# Engineering a nanobody against the UvrC GIY-YIG domain

The target is the GIY-YIG domain of UvrABC system protein C from Gluconobacter oxydans.

Target sequence: YSPGVYRMLSEKGEVLYVGKALSLKKRVSSYIRINQLPERLRRMVSMTVSMEIVITRTEADALLLEANYIKRMKPRFNI

Starting nanobody, numbered sequentially along the chain: EVQLVESGGGLVKPGGSLRLSCAASGRTEYIKTMAWFRQAPGKEREFVSAIRRSGITYYADSVKGRFTISRDNAKNSLYLQMNSLRAEDTAVYYCAAVYILWSLGSPSGYAYWGQGTLVTVSS

Computed backbone of the complex, before any changes:
């Protein structure tokens, strides 16, 4: 299992959402199928066409990277 | 769920052409990317081409200019027009689909797969 950060991208390349995961493989797998999703995420996911990932060595590095992306990019669907 | 069924494979001489089809059924309105992969004997499954629901296309370098991917969203169908076929194109061709794409060229980036259709290019 590899910790890391993922970014959800629109067709035009806008970063819609940034998230972190303890296991990127498990988290990415949850988005490649047509799964039940919380209502708050359904709009974001409907606008998303692709995602980009960054694998980190530690969970702490993933937390820091996630925070930096959110601060810099201010994604529409992060609170 | 999504089911994918390929057709159109067969035996063709070098320089010939084939058109592959993939019929998608089930919850297809959510599929945002469809692709073709192929697997030759003794080799790993490799990326051939992909098309987004928007119409944006991607090709492996080995097939650019010879293969054309297309998609009919109304019929939920994917096509691969293969021209100027070569012996190295011999493989089982698989249709694949995914909701949200994270890796264009990796089989692990695709959630749904067909059974494959055999293409043999031989004299």

All structures and binding outcomes here are computed predictions, not assay results.

## CDR1 beside target Ile34

The first design carries Y30G, which is predicted to push binding upward from the starting nanobody, our initial reference. Binder Tyr30 rests against target Ile34, whereas glycine only grazes it. Binder Ile31 now meets Ile34 as binder Arg27 leaves it, and binder Ile100 gains a backbone hydrogen bond with target Tyr31. Removing the ring may let the loops settle more favorably. This design becomes the reference.

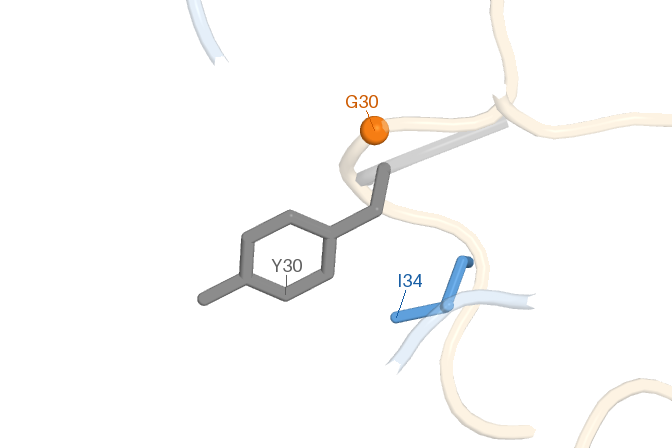
Y30G beside target Ile34, with the old side chain gray, the new residue orange and the target blue. The close-ups each come from a single predicted structure, whose polar contacts are dashed; the description keeps to bonds found in a majority of the models.

## CDR3 from Trp102 to Ala111

In silico, W102Q should sharply lower affinity for the target. Binder Trp102 lies against a hydrophobic patch formed by target Val28, Met51 and Ile53, and with glutamine the nanobody cannot be placed reliably. A smaller, polar side chain probably covers this surface poorly.

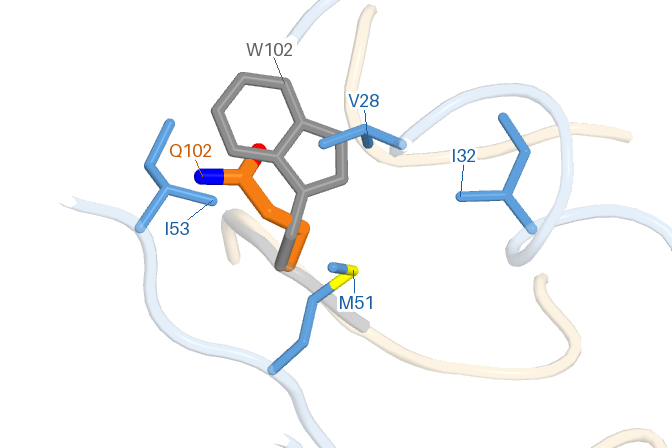
W102Q with target Val28, Ile32, Met51 and Ile53.

Predicted affinity after W102L stands far below that of the reference. Leucine keeps the position hydrophobic, yet no dependable complex emerges. Taken with the glutamine result, this suggests that the patch needs the reach or flat shape of the indole ring as well as its nonpolar character. Trp102 stays.

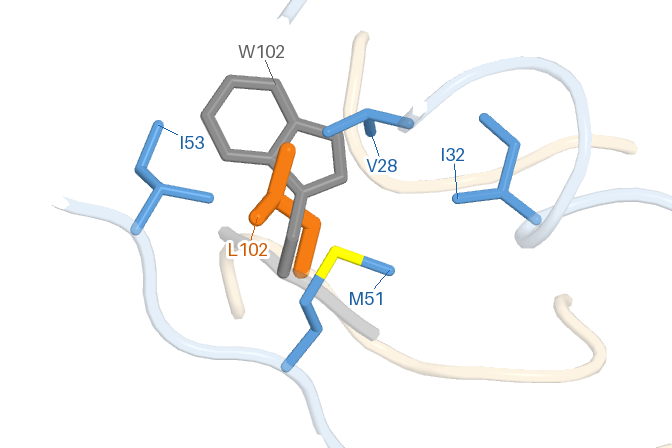
W102L with target Val28, Ile32, Met51 and Ile53.

G105R pushes modelled binding steeply downward. Binder Gly105 has no lasting contact with the target, and the mutant's placement is uncertain, so contacts do not explain the loss. The loop may need glycine's backbone freedom, or may lack room for a long, charged side chain.

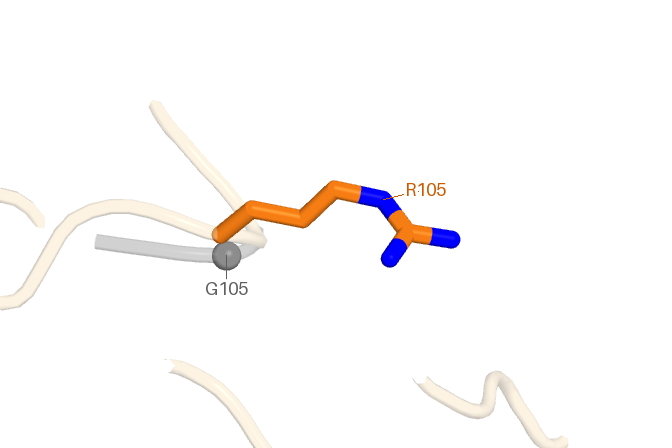
G105R, with no target residue near enough to show.

S108A should leave computed affinity about where it is. Binder residue 108 only brushes target Ile32 as either serine or alanine, so the hydroxyl appears to contribute little. The reference keeps serine.

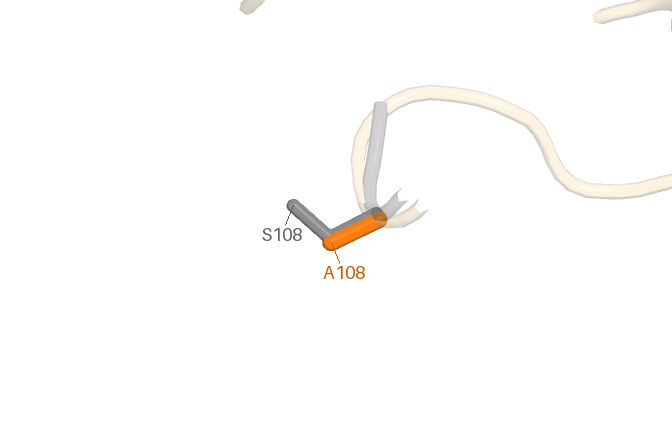
S108A, with no target residue within drawing range.

After A111D, expected affinity falls far short of the reference. Binder Ala111 fits against target Ile32 and Arg33, and its backbone hydrogen bonds to Arg33. Aspartate might seem a natural partner for that arginine, but the design has no convincing bound arrangement. A likely reason is the cost of forcing a larger, charged group against Ile32.

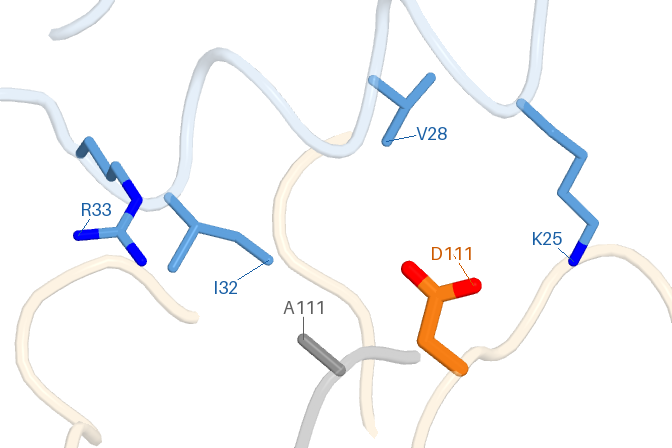
A111D with target Lys25, Val28, Ile32 and Arg33.

## The CDR1 and CDR2 flanks

Basically, E29D in CDR1 pushes predicted binding upward. Both acids only skim target Ile34, and the differences appear elsewhere. Binder Arg27 returns to Ile34, while binder Ile31 loses its contact there and binder Tyr112 loses its hydrogen bond to the Ile34 backbone. The shorter side chain may adjust the loop while keeping its charge, although this mixed exchange does not clearly explain the gain. The reference now carries Y30G + E29D.

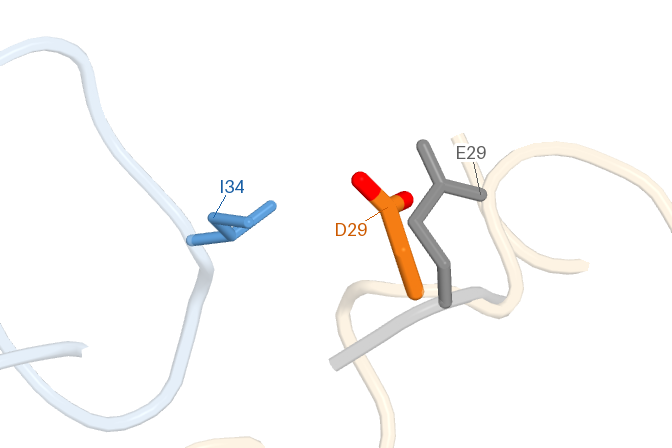
E29D beside target Ile34.

In silico, I56L in CDR2 should lower affinity for the target. Binder Ile56 makes glancing contact with target Glu11, and leucine keeps no consistent contact at all. So small a loss is an incomplete explanation. Moving the side-chain branch may also disturb nearby binder Arg52 and Ser54, which engage Glu11. Isoleucine is retained.

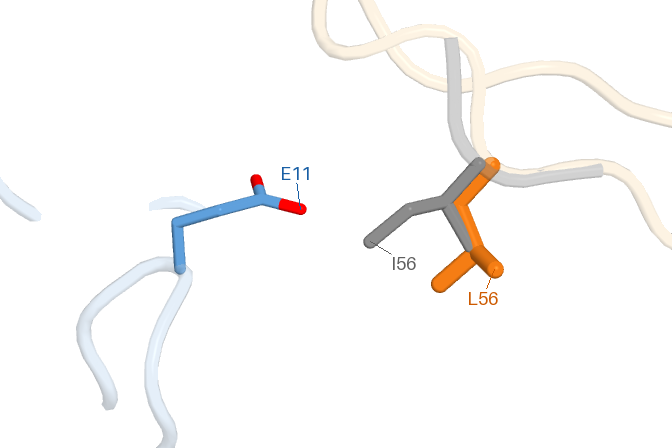
I56L beside target Glu11.

## CDR3 around target Tyr31, Ile32 and Arg33

Computed affinity after I100G stands far below that of the reference. Binder Ile100 nestles among target Tyr31, Thr48, Ser50 and Met51 and shares a backbone hydrogen bond with Tyr31. With glycine, the complex is no longer well defined. Deleting the side chain probably leaves a cavity and loosens a segment that pairs with the target's backbone.

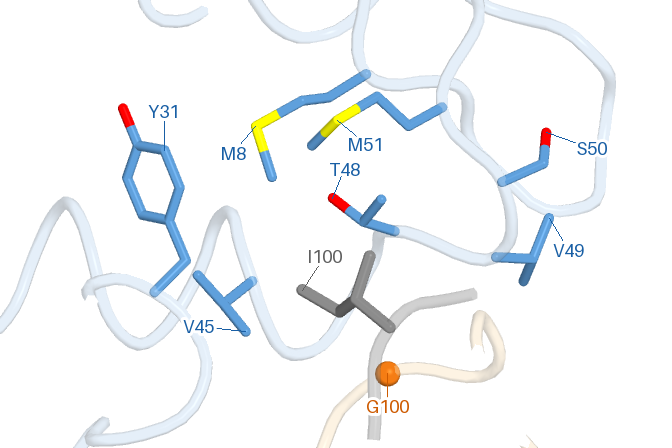
I100G with target residues including Tyr31, Thr48, Ser50 and Met51.

G109L drives predicted binding strongly downward. Binder Gly109 lies just within reach of target Ile32, and leucine might be expected to add hydrophobic contact, but no trustworthy binding geometry results. The space may be too tight, or the loop may require a conformation that favors glycine.

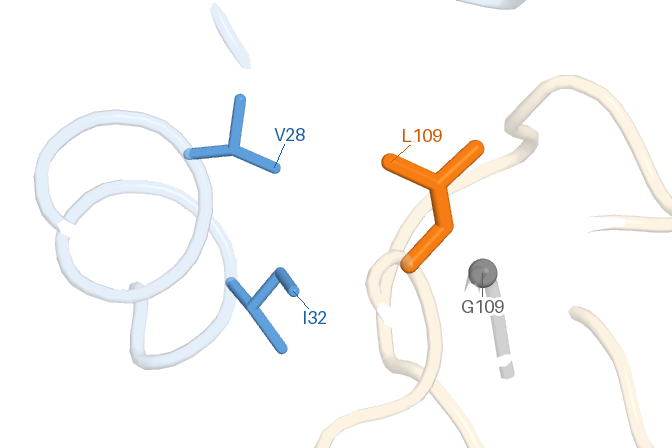
G109L with target Val28 and Ile32.

Y112F should lower modelled affinity for the target. Either ring at binder position 112 leans on target Arg33. Elsewhere, binder Trp102 gains contact with target Met51, but binder Arg27 parts from target Ile34, binder Tyr99 parts from target Val45, and binder Lys32 loses its hydrogen bond to the backbone of target Ser46. The hydroxyl may help position the wider interface, and the reference keeps it.

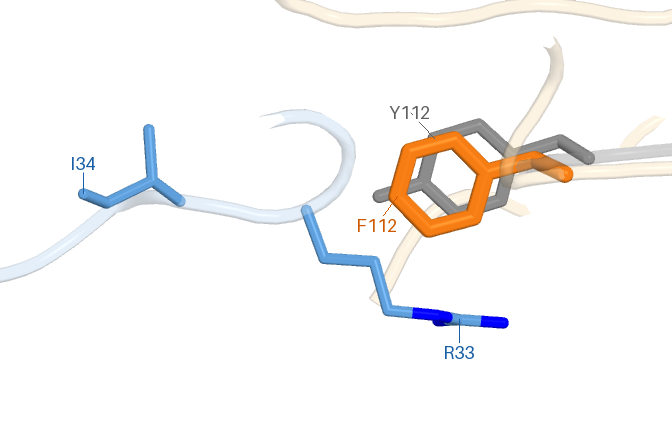
Y112F with target Arg33 and Ile34.

With I100F, predicted affinity sits far beneath that of the reference. Isoleucine's fit between target Tyr31 and the strand bearing Ser50 and Met51 gives way to an unresolved binding mode. Phenylalanine is also hydrophobic, so its rigid ring is presumably too large or unsuitably shaped for the recess.

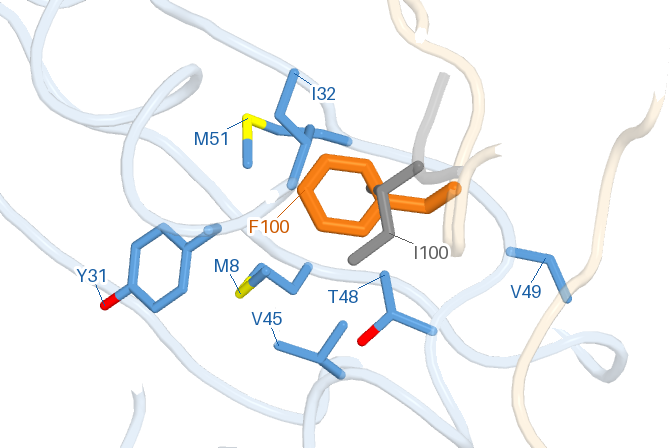
I100F with target residues including Met8, Tyr31, Val45 and Met51.

V98T sends computed binding sharply downward. Binder Val98 presses against target Ile32, whereas the threonine design cannot be positioned with any certainty. The mutation nearly preserves shape, exchanging a methyl for a hydroxyl, which points to polarity as the problem at this hydrophobic contact.

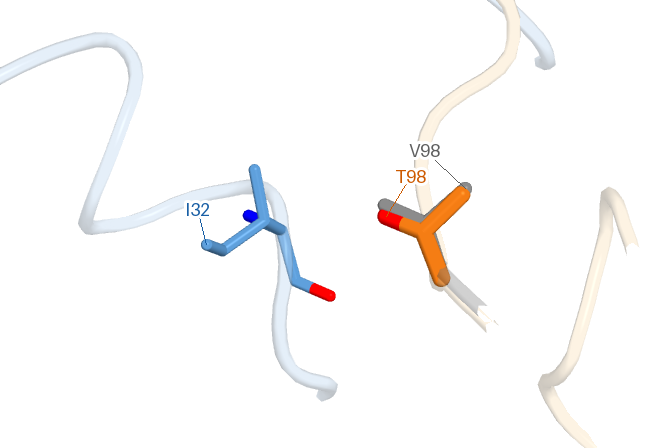
V98T laid onto the reference's pose, beside target Ile32.

In silico, I100K should greatly lower affinity for the target. No credible complex replaces the one in which binder Ile100 meets target Tyr31 and Met51, perhaps because lysine would bury a charge. Since smaller, aromatic and charged replacements all fare badly, the site seems to select for both isoleucine's shape and its nonpolar surface.

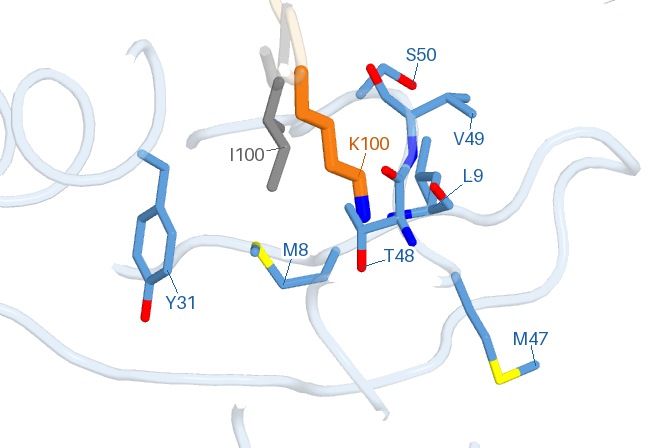
I100K laid onto the reference's pose, with target residues including Tyr31, Thr48 and Ser50.

Predicted affinity after Y110W stands above that of the reference. Both tyrosine and tryptophan at binder position 110 make only faint contact with target Ile32, so the contacts leave the gain unexplained. The larger ring might brace CDR3 from within the nanobody. The reference becomes Y30G + E29D + Y110W.

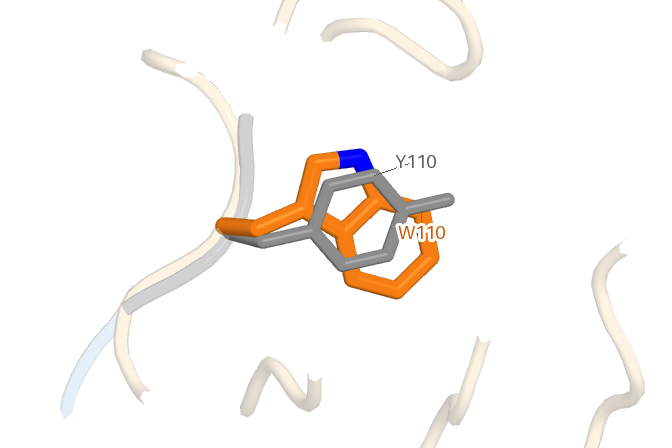
Y110W, with no target residue close enough to draw.

## The rim of the interface

Basically, I56T in CDR2 moves predicted binding almost nowhere. Threonine turns binder Ile56's marginal contact with target Glu11 into a hydrogen bond. That bond may only repay the cost of displacing water from the polar groups. Unlike leucine, threonine keeps isoleucine's branching near the backbone, which may explain why it is tolerated. The mutation is not carried forward.

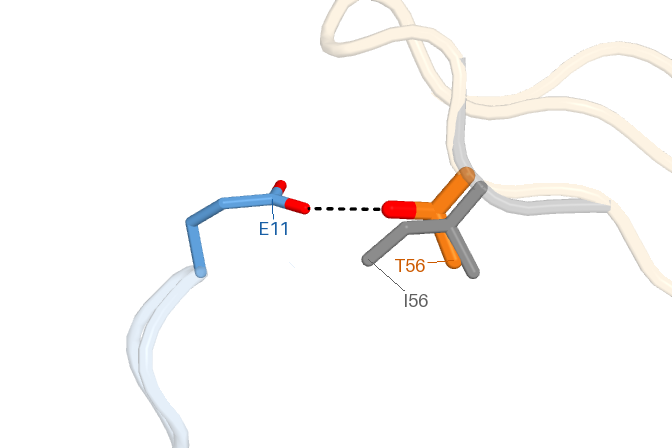
I56T beside target Glu11.

In silico, L104P in CDR3 should not appreciably alter affinity. Neither residue holds a contact with the target, and the loop apparently accepts proline's restricted backbone here. The reference keeps Leu104.

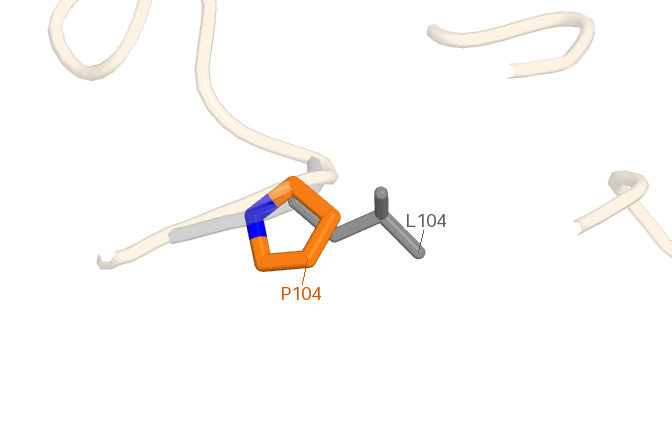
L104P, with no target residue near enough to show.

Expected affinity after P107A, also in CDR3, stands roughly level with that of the reference. Binder residue 107 has no persistent target partner before or after, and proline's rigidity seems dispensable. The reference is unchanged.

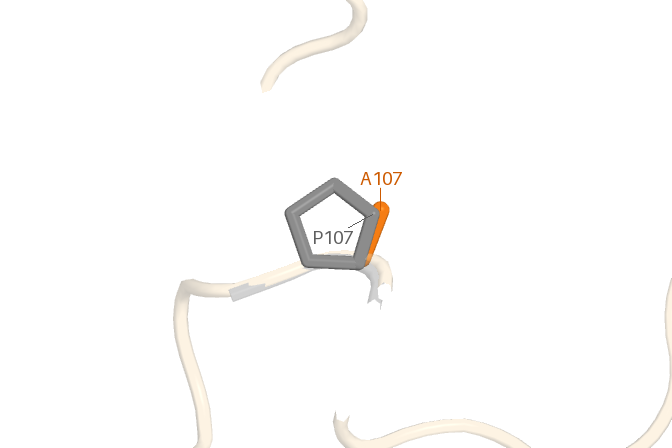
P107A, with no target residue within drawing range.

R27Q in CDR1 leaves modelled binding essentially in place. In the current reference, binder Arg27 only grazes target Ile34, while glutamine lies more fully against it. The closer contact may be worth little, or may be offset by losing the charge. Arginine stays.

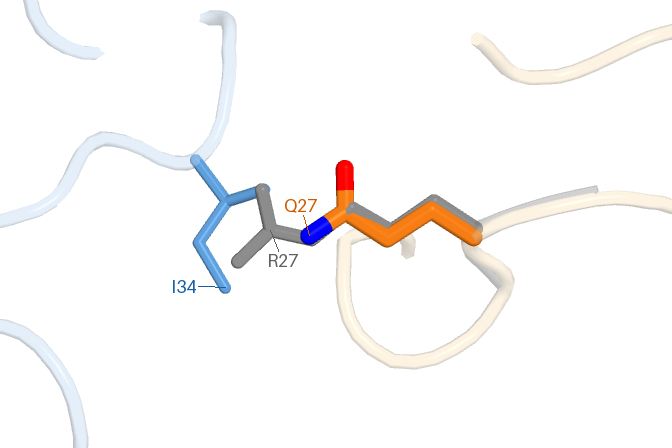
R27Q beside target Ile34.

## The interface as a whole

The best design is Y30G + E29D + Y110W. It is predicted to bind far better than the starting nanobody, although its modelled interface carries only moderate confidence.

Final sequence: EVQLVESGGGLVKPGGSLRLSCAASGRTDGIKTMAWFRQAPGKEREFVSAIRRSGITYYADSVKGRFTISRDNAKNSLYLQMNSLRAEDTAVYYCAAVYILWSLGSPSGWAYWGQGTLVTVSS

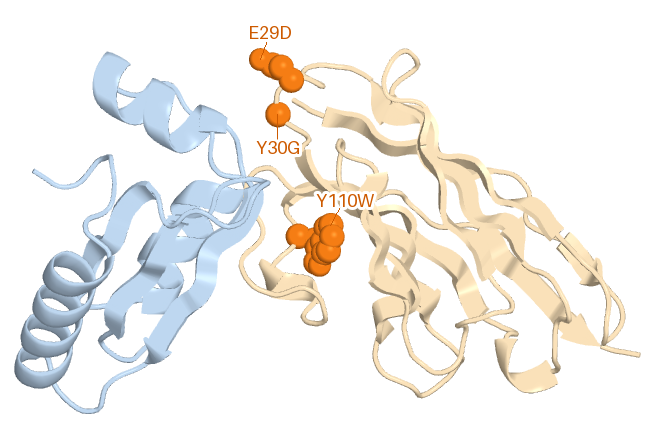
The final complex, with the target pale blue, the binder pale orange and the side chains that differ from the start as orange spheres.

The predictions favor a binder whose CDR3 combines backbone pairing with closely fitted hydrophobic side chains. Binder Tyr99, Ile100 and Leu101 form backbone hydrogen bonds with target Ile32, Tyr31 and the Val49 to Met51 strand, respectively. Around them, the preferred side chains are a nonpolar valine at 98, a branched isoleucine at 100, a broad tryptophan at 102 for target Val28 and Met51, a small alanine at 111, and tyrosine over phenylalanine at 112.

Polar contacts complete the modelled site. Binder Lys32 hydrogen bonds to the backbone of target Val45, Ser46 and Thr48, while binder Arg52 and Ser54 hold target Glu11 by a salt bridge and a hydrogen bond. No design tests alternatives at these positions.

The predicted gains come from the edges of this core, with glycine at binder position 30, aspartate at 29 and tryptophan at 110. The predictions disfavor adding polarity or charge to the hydrophobic contacts, resizing binder Ile100 or Trp102, placing leucine at 56, and putting bulky residues at Gly105 or Gly109, even though those glycines have little or no contact with the target.